Changing a minibinder against a Pontibacter histidine kinase

The surface this binder covers is a helical patch on a histidine kinase from Pontibacter, where hydrophobic side chains lie among polar and charged ones. The target sequence may represent just one domain of the protein, and the minibinder has 63 residues and meets it with two helices. Nobody has measured binding here: every structure and outcome comes from a computer prediction.

Target: MELARLDFQQLRIKHFAFKSKVRSVLHGGNYDKGYFQSNNPVTQWFVSTGNVTYSNDTELEQLRRLHREFSYLADKVVEAYRSDLFDQAQIGFEKLIEISEMFLSRLSDLELKYS

Starting binder: SAEEAAFIIPNLYLDYQDLVRKAAREGRRTGDYAAARREIARPRRNFLSRVRTVKTFFAEFPN

Backbone model:
């Protein structure tokens, strides 16, 4: 119980940081391609903690799919911004917030399941 | 780290503002302002809870 709570809290914080980084790029912040790809802390959490401790949990797999959807859309939003398609980037970012709300809702459900 | 919290928390507020603006646009479009007000209450609770979560986490794990 305590270890699961910590695992999901770490995931929640990493997700907040990733989302914050996307917004930062859309306001002229530094674009770190490695962070958005192989060095993404949320992806790393799924590859390590998710795969090791929660590998057979269908609700965890739903969370992984939402993260993949979020990450894919984040790449498209950043690409649009870097191509000077600012309205398209803003519209895409609003959709990112919606996916983030779904991710966080499912994460809270998982946290309750293991409480 | 304290630096991560200082980066994350303002962005949580901006996320909340985006959700409020979306609810307001939908209320104007549909004329259903009661539904729009209901759609704001949960984002507000979530924002406050998430700020508390971030502050608590980095107080326990300052690195």
């Amino acid at each position: 119980m305590e270890l699961a709570r910590l695992d999901f809290q770490q995931l929640r914080i990493k997700h907040f940081a990733f989302k914050s980084k996307v917004r930062s790029v859309l306001h002229g912040g530094n674009y770190d391609k490695g962070y958005f790809q192989s060095n993404n802390p949320v992806t790393q959490w799924f590859v390590s903690t998710g795969n090791v401790t929660y590998s057979n949990d269908t609700e965890l797999e739903q969370l992984r799919r939402l993260h993949r959807e979020f990450s894919y859309l984040a790449d498209k939003v950043v690409e649009a911004y870097r191509s000077d398609l600012f309205d398209q980037a803003q519209i895409g970012f609003e959709k990112l917030i919606e996916i983030s709300e779904m991710f966080l809702s499912r994460l809270s459900d998982l946290e309750l399941k293991y409480s | 780290s304290a630096e991560e919290a200082a980066f994350i928390i303002p962005n949580l507020y901006l996320d909340y503002q985006d959700l409020v603006r979306k609810a307001a646009r939908e209320g104007r479009r549909t004329g259903d302002y009661a539904a729009a007000r209901r759609e704001i209450a949960r984002p507000r609770r979530n924002f406050l809870s998430r700020v508390r979560t971030v502050k608590t986490f980095f107080a326990e794990f300052p690195n």

Each mutant is compared with the parent sequence, meaning the best design so far. Changes are always in the binder, and they carry forward only where stated.

Problem. Binder L19, in helix 1, rests against target I97 and E101, while F58, in helix 2, rests against target I13. What does L19->H + F58->A do?

Solution. Predicted binding is reduced. The binder sits differently, with H19 finding no steady partner and A58 only grazing target Y72. Losing hydrophobic contact on both helices is a likely cause, though the two changes cannot be separated.

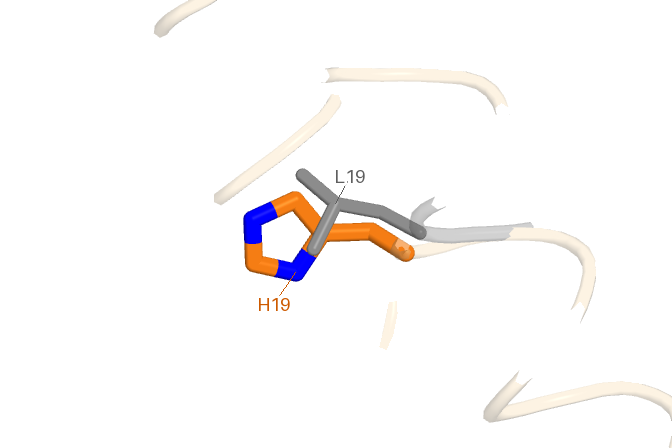
L19->H with the old binder laid onto the new pose, the old side chain gray and the new one orange; target residues, blue elsewhere, are too distant to be drawn. Throughout, dashed lines are the polar contacts of just the one model drawn; the discussion ignores those that don't recur across predictions.

Problem. In helix 1, L12 touches target F16 and L14 touches target R23. In helix 2, F57 covers target Q10 and I13. How does L12->N + L14->V + F57->S fare?

Solution. This mutant is predicted to diminish binding greatly. The binder takes another orientation, and none of the new residues keeps a steady contact. The smaller or more polar side chains probably leave too little nonpolar surface to hold it in place.

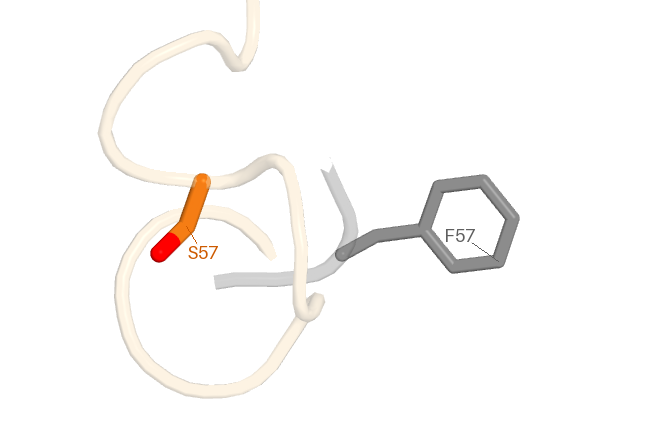
F57->S with the old binder laid onto the new pose and no target residue near enough to draw.

Problem. F7, early in helix 1, lies across target S20, K21 and S24. What follows from exchanging its ring with F7->H?

Solution. Predicted binding is reduced. H7 has no lasting contact, and the binder lies differently. Histidine may be too small and polar to cover this stretch of helix as phenylalanine does.

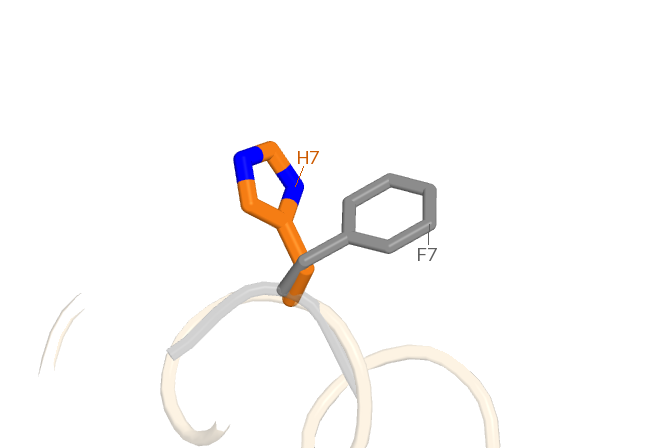
F7->H with the old binder laid onto the new pose and no target residue within drawing range.

Problem. Binder N11, in helix 1, touches target S20 and hydrogen bonds to target R23. What is the effect of N11->S?

Solution. Predicted binding is sharply reduced, and the mutant cannot be placed on the target with confidence. The shorter serine may reach its partners less well, but there are no reliable contacts to confirm this.

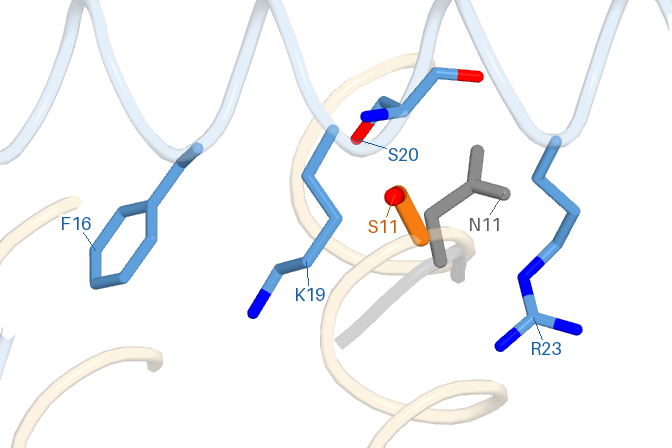
N11->S laid onto the earlier design's pose, with target F16, K19, S20 and R23.

Problem. Binder Y13, in helix 1, has no steady target contact, and F57 meets target Q10 and I13. What happens with Y13->R + F57->W?

Solution. The pair is predicted to boost binding, and this mutant becomes the parent sequence. W57 keeps the old contacts and adds target Q9, while binder R13 stays off the interface. The broader indole ring is a plausible reason, although a contribution from the arginine cannot be excluded.

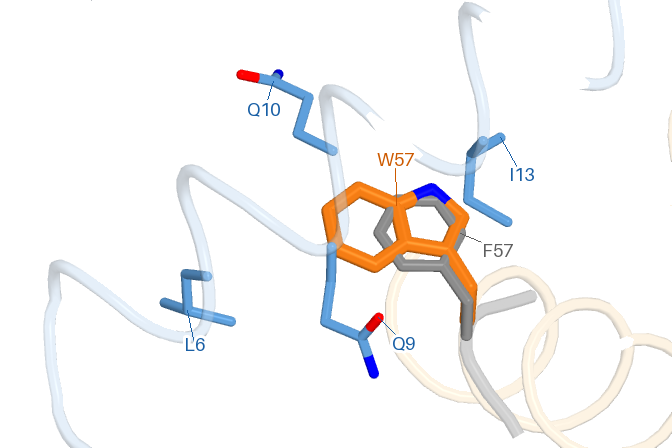
F57->W beside target L6, Q9, Q10 and I13.

Problem. F7->Y adds a hydroxyl to the ring lying on target S20, K21 and S24. How does the mutant compare?

Solution. Predicted binding is about the same, so the parent sequence stays. Y7 touches target S20 and K21 but not S24, and binder N11 gains a hydrogen bond to S20. The retained six-membered ring seems to do much the same job.

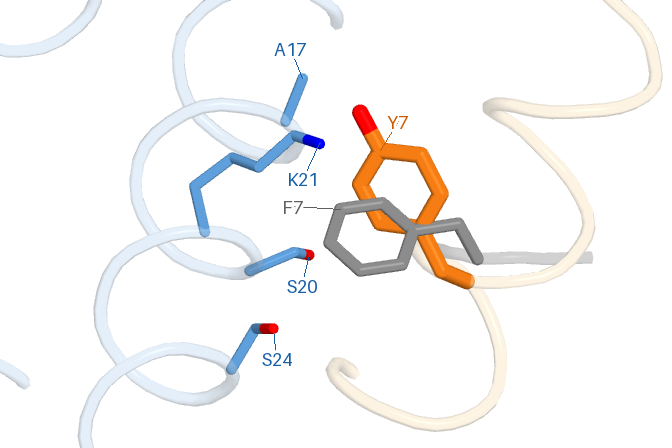
F7->Y beside target A17, S20, K21 and S24.

Problem. Binder W57 now spans target Q9, Q10 and I13. What comes of W57->Y?

Solution. There is little change in predicted binding, and W57 is retained. Tyrosine touches target Q10 and I13 but loses Q9. This suggests that the Q9 contact matters little by itself and that the site accepts several aromatic rings.

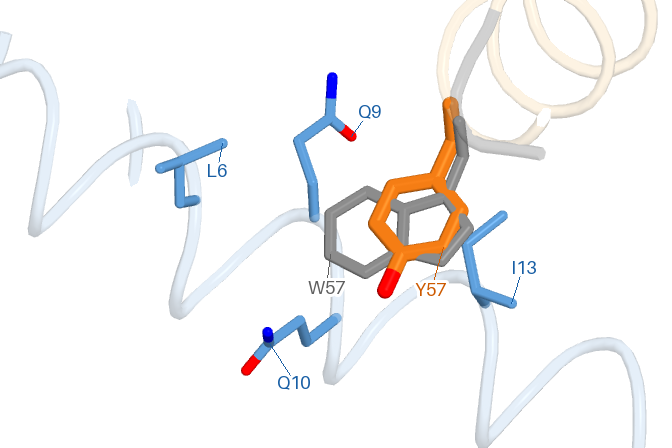
W57->Y beside target L6, Q9, Q10 and I13.

Problem. R50, in helix 2, lies against target F16 and L104 and forms a salt bridge with target E101, but also sits near the positive target K19. What does reversing its charge with R50->E do?

Solution. The reversal is predicted to diminish binding severely. E50 touches only target F16, and binder L19 loses its contact with target E101. A shorter, negative side chain gives up the salt bridge and probably repels E101 too.

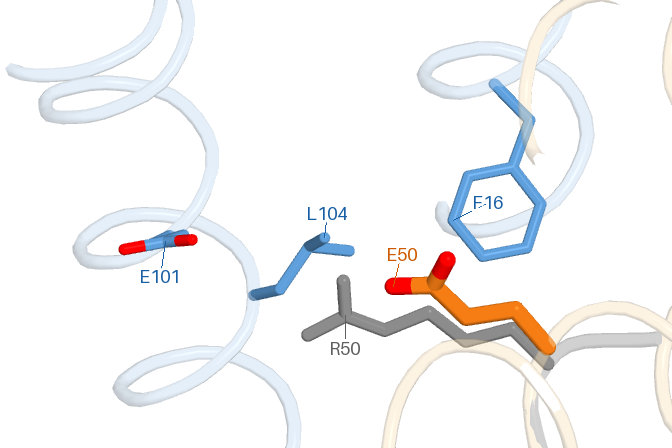
R50->E beside target F16, E101 and L104.

Problem. Binder I8, in helix 1, sits against target F16 and A17. How does I8->W turn out?

Solution. Predicted binding is greatly reduced, and no dependable arrangement of the complex emerges. One possibility is that tryptophan is too bulky for the space between the helices here.

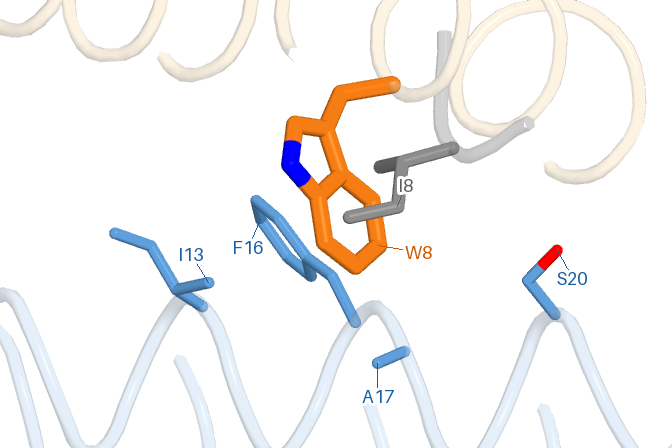
I8->W with target I13, F16, A17 and S20.

Problem. In helix 1, F7 covers target S20, K21 and S24, and L12 leans on target F16. What should we expect of F7->M + L12->A?

Solution. Together they are predicted to diminish binding by a wide margin. M7 touches target A17 and S20, A12 has no steady contact, and binder V54 loses target I13. Thinner cover over the hydrophobic patch may be responsible, but neither change is tested alone.

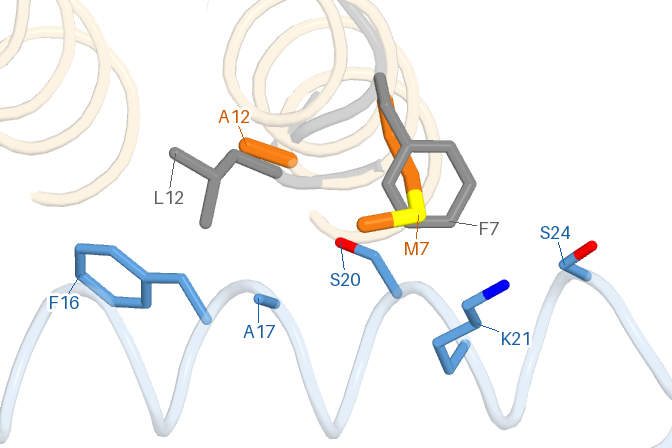
F7->M + L12->A with target F16, A17, S20, K21 and S24.

Problem. Farther along helix 1, K22 forms a salt bridge with target E98. What does K22->H do?

Solution. Predicted binding is essentially unchanged, and the parent sequence stands. H22 only brushes target E98. The salt bridge appears to contribute little, as is common when water can compete for the charges.

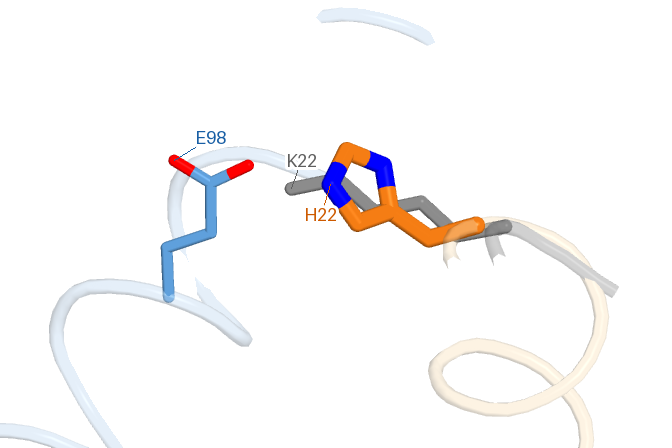
K22->H beside target E98.

Problem. Binder F7 lies on target S20, K21 and S24, and D18, in helix 1, pairs with the charge of target R23. T53, in helix 2, just skims target Q9, R12 and I13. What about F7->Y + D18->N + T53->P?

Solution. Predicted binding is much reduced, with no trustworthy placement of the binder. Since F7->Y alone is tolerated, suspicion falls on the other changes. Proline tends to break helices, and asparagine removes a charge, but their effects are not isolated.

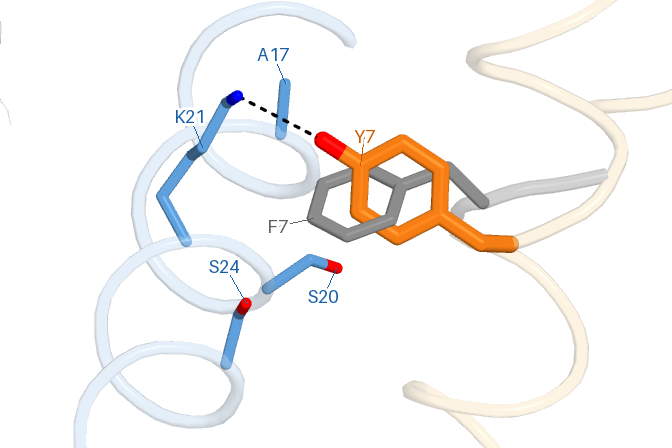
F7->Y with target A17, S20, K21 and S24.

Problem. In this parent sequence, N11 touches target S20. Binder R50 contacts target F16 and L104, pairs with E101 and lies near K19. What results from N11->S + R50->N?

Solution. This combination is predicted to diminish binding strongly. S11 still touches target S20 and hydrogen bonds to it, whereas N50 keeps only target F16. Losing arginine's reach and charge probably hurts, though N11->S was also damaging alone in the starting binder.

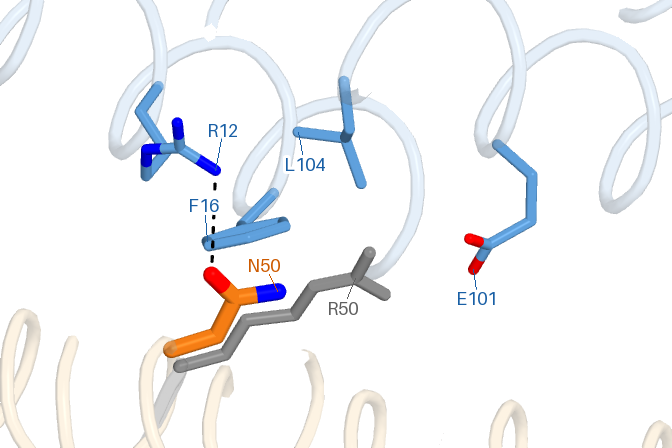
R50->N beside target R12, F16, E101 and L104.

Problem. Binder D18 makes a salt bridge with target R23. What happens when D18->F puts an aromatic ring there?

Solution. Predicted binding is improved, and the mutant becomes the parent sequence. F18 lies against target E94 and I97. Binder N11 gains a backbone hydrogen bond to target R23, and binder R50 is no longer close to target K19. Covering I97 and the carbon portion of E94 is apparently worth more than the salt bridge.

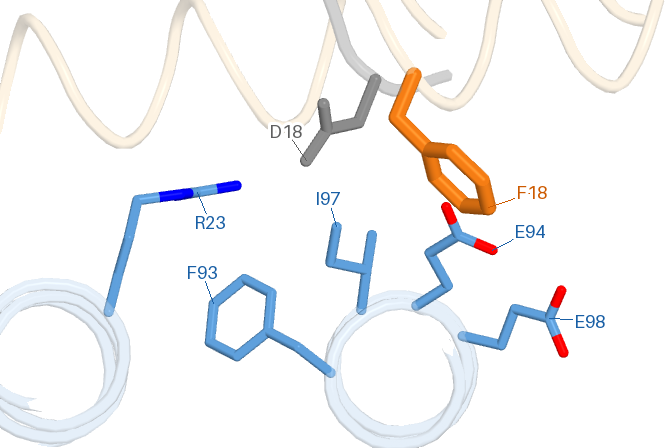
D18->F among target R23, F93, E94, I97 and E98.

Problem. Near the end of helix 2, F58 rests on target I13. How does F58->N fare?

Solution. A large reduction in binding is predicted. N58 makes no steady contact and the binder shifts: its F7 leaves target S20, K21 and S24 for F16 and A17, and its E4 meets target I13. The hydrophobic contact at position 58 seems to help keep the whole binder in register.

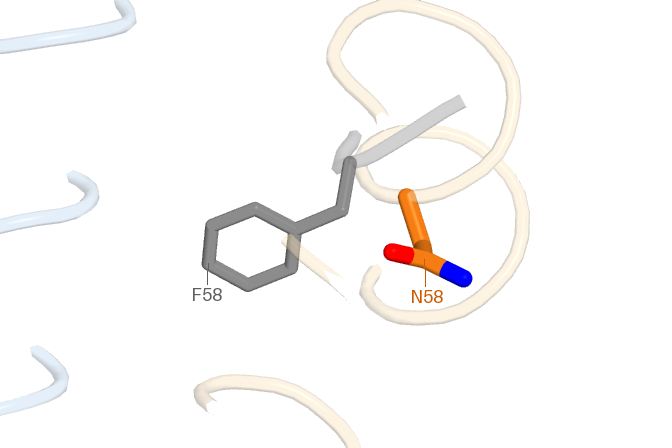
F58->N with the old binder laid onto the new pose and no target residue close enough to show.

Problem. Binder I8 touches target F16 and A17, while P10, also in helix 1, has no steady partner. R50 meets target F16 and L104 and pairs with E101. What does I8->L + P10->R + R50->Y do?

Solution. Predicted binding stays about level, and the changes are not kept. L8 preserves isoleucine's contacts, and R10 makes no steady ones. Y50 lies against target F16, E101 and L104 and hydrogen bonds to E101, so it may stand in for arginine. Elsewhere, binder N46 gains a hydrogen bond to target E101 and binder T53 meets target R12, while F7 loses target K21 and S24. Gains and losses may cancel.

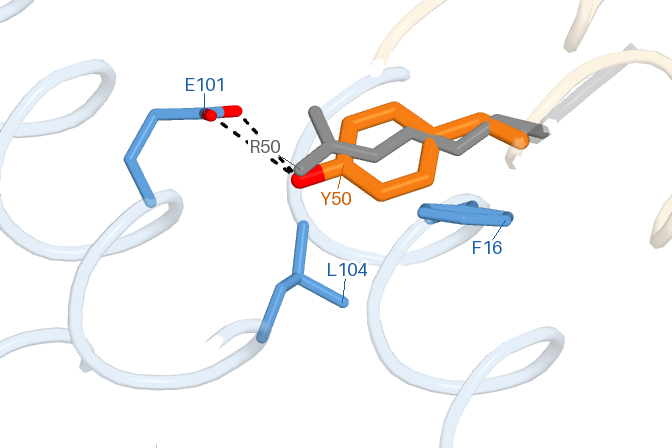
R50->Y beside target F16, E101 and L104.

Problem. With F18 in the parent sequence, N11 touches target S20 and R23 and makes hydrogen bonds to R23, including through backbone. R50 still contacts target F16, L104 and E101. What does N11->S + R50->N do in this setting?

Solution. Predicted binding is reduced, though less steeply than before. S11 keeps the S20 contact and the hydrogen bonds to target R23 but no longer packs against it, and N50 again holds only target F16. F18 may steady the interface enough to soften the loss.

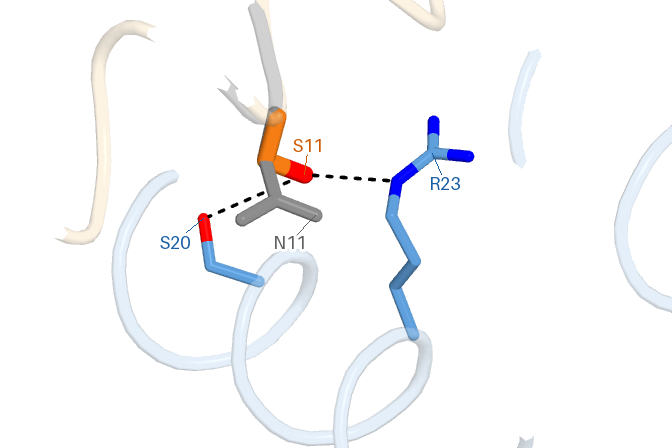
N11->S beside target S20 and R23.

Problem. Binder I8 sits on target F16 and A17, while neither P10 in helix 1 nor P43 in helix 2 steadily touches the target. What is the effect of I8->L + P10->R + P43->I?

Solution. These changes are predicted to boost binding, and all are kept. L8 touches the same target residues, R10 and I43 stay off the interface, and F7 loses target K21. The contacts do not explain the gain. Replacing prolines may make the helices more regular, but no single change can be credited.

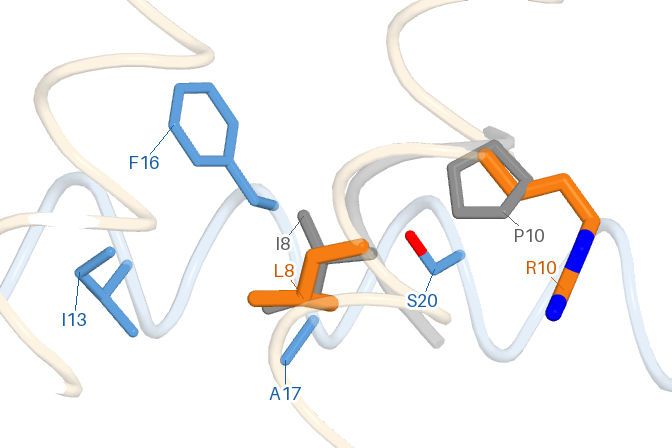
I8->L + P10->R with target I13, F16, A17 and S20.

This last mutant is the best design overall. It carries I8->L + P10->R + Y13->R + D18->F + P43->I + F57->W, and its predicted binding is greatly improved over the start, with a confidently modelled interface.

Final binder: SAEEAAFLIRNLRLDYQFLVRKAAREGRRTGDYAAARREIARIRRNFLSRVRTVKTWFAEFPN

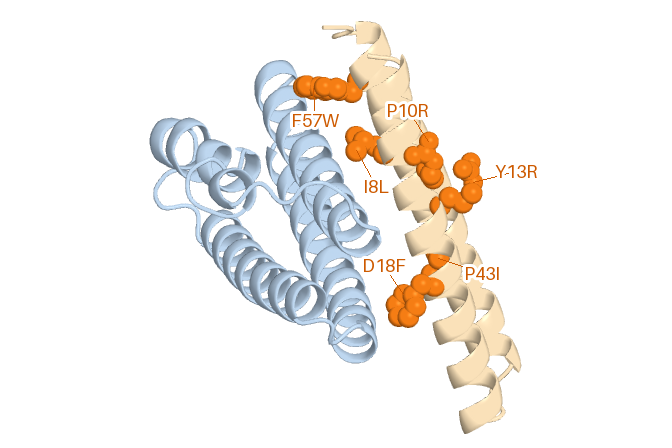
The whole final complex, with the target pale blue, the binder pale orange and the side chains that differ from the start as orange spheres.

What, then, does this target want? The predictions favor hydrophobic cover over target I13, F16 and A17, supplied by leucine or isoleucine at binder position 8 together with L12, V54 and F58. They favor phenylalanine or tyrosine at binder position 7, over target S20, and an aromatic ring at 57, over target Q10 and I13. Target I97 is best covered by binder F18 and L19.

Among the binder's polar residues, the predictions favor asparagine at 11, beside target S20 and R23, and a side chain at 50 long enough to reach target L104 and bond with E101. Arginine does this, and tyrosine may too. Binder D15 pairs with target K19 and R23 in both the starting and final designs but is untested, whereas the salt bridges from positions 18 and 22 appear dispensable.

The predictions argue against tryptophan at binder position 8, histidine at 7, serine at 11, glutamate at 50, and small or polar replacements for the residues covering target I13 and F16. More tentatively, since the evidence comes only from combined changes, they favor keeping proline out of the binder's helices.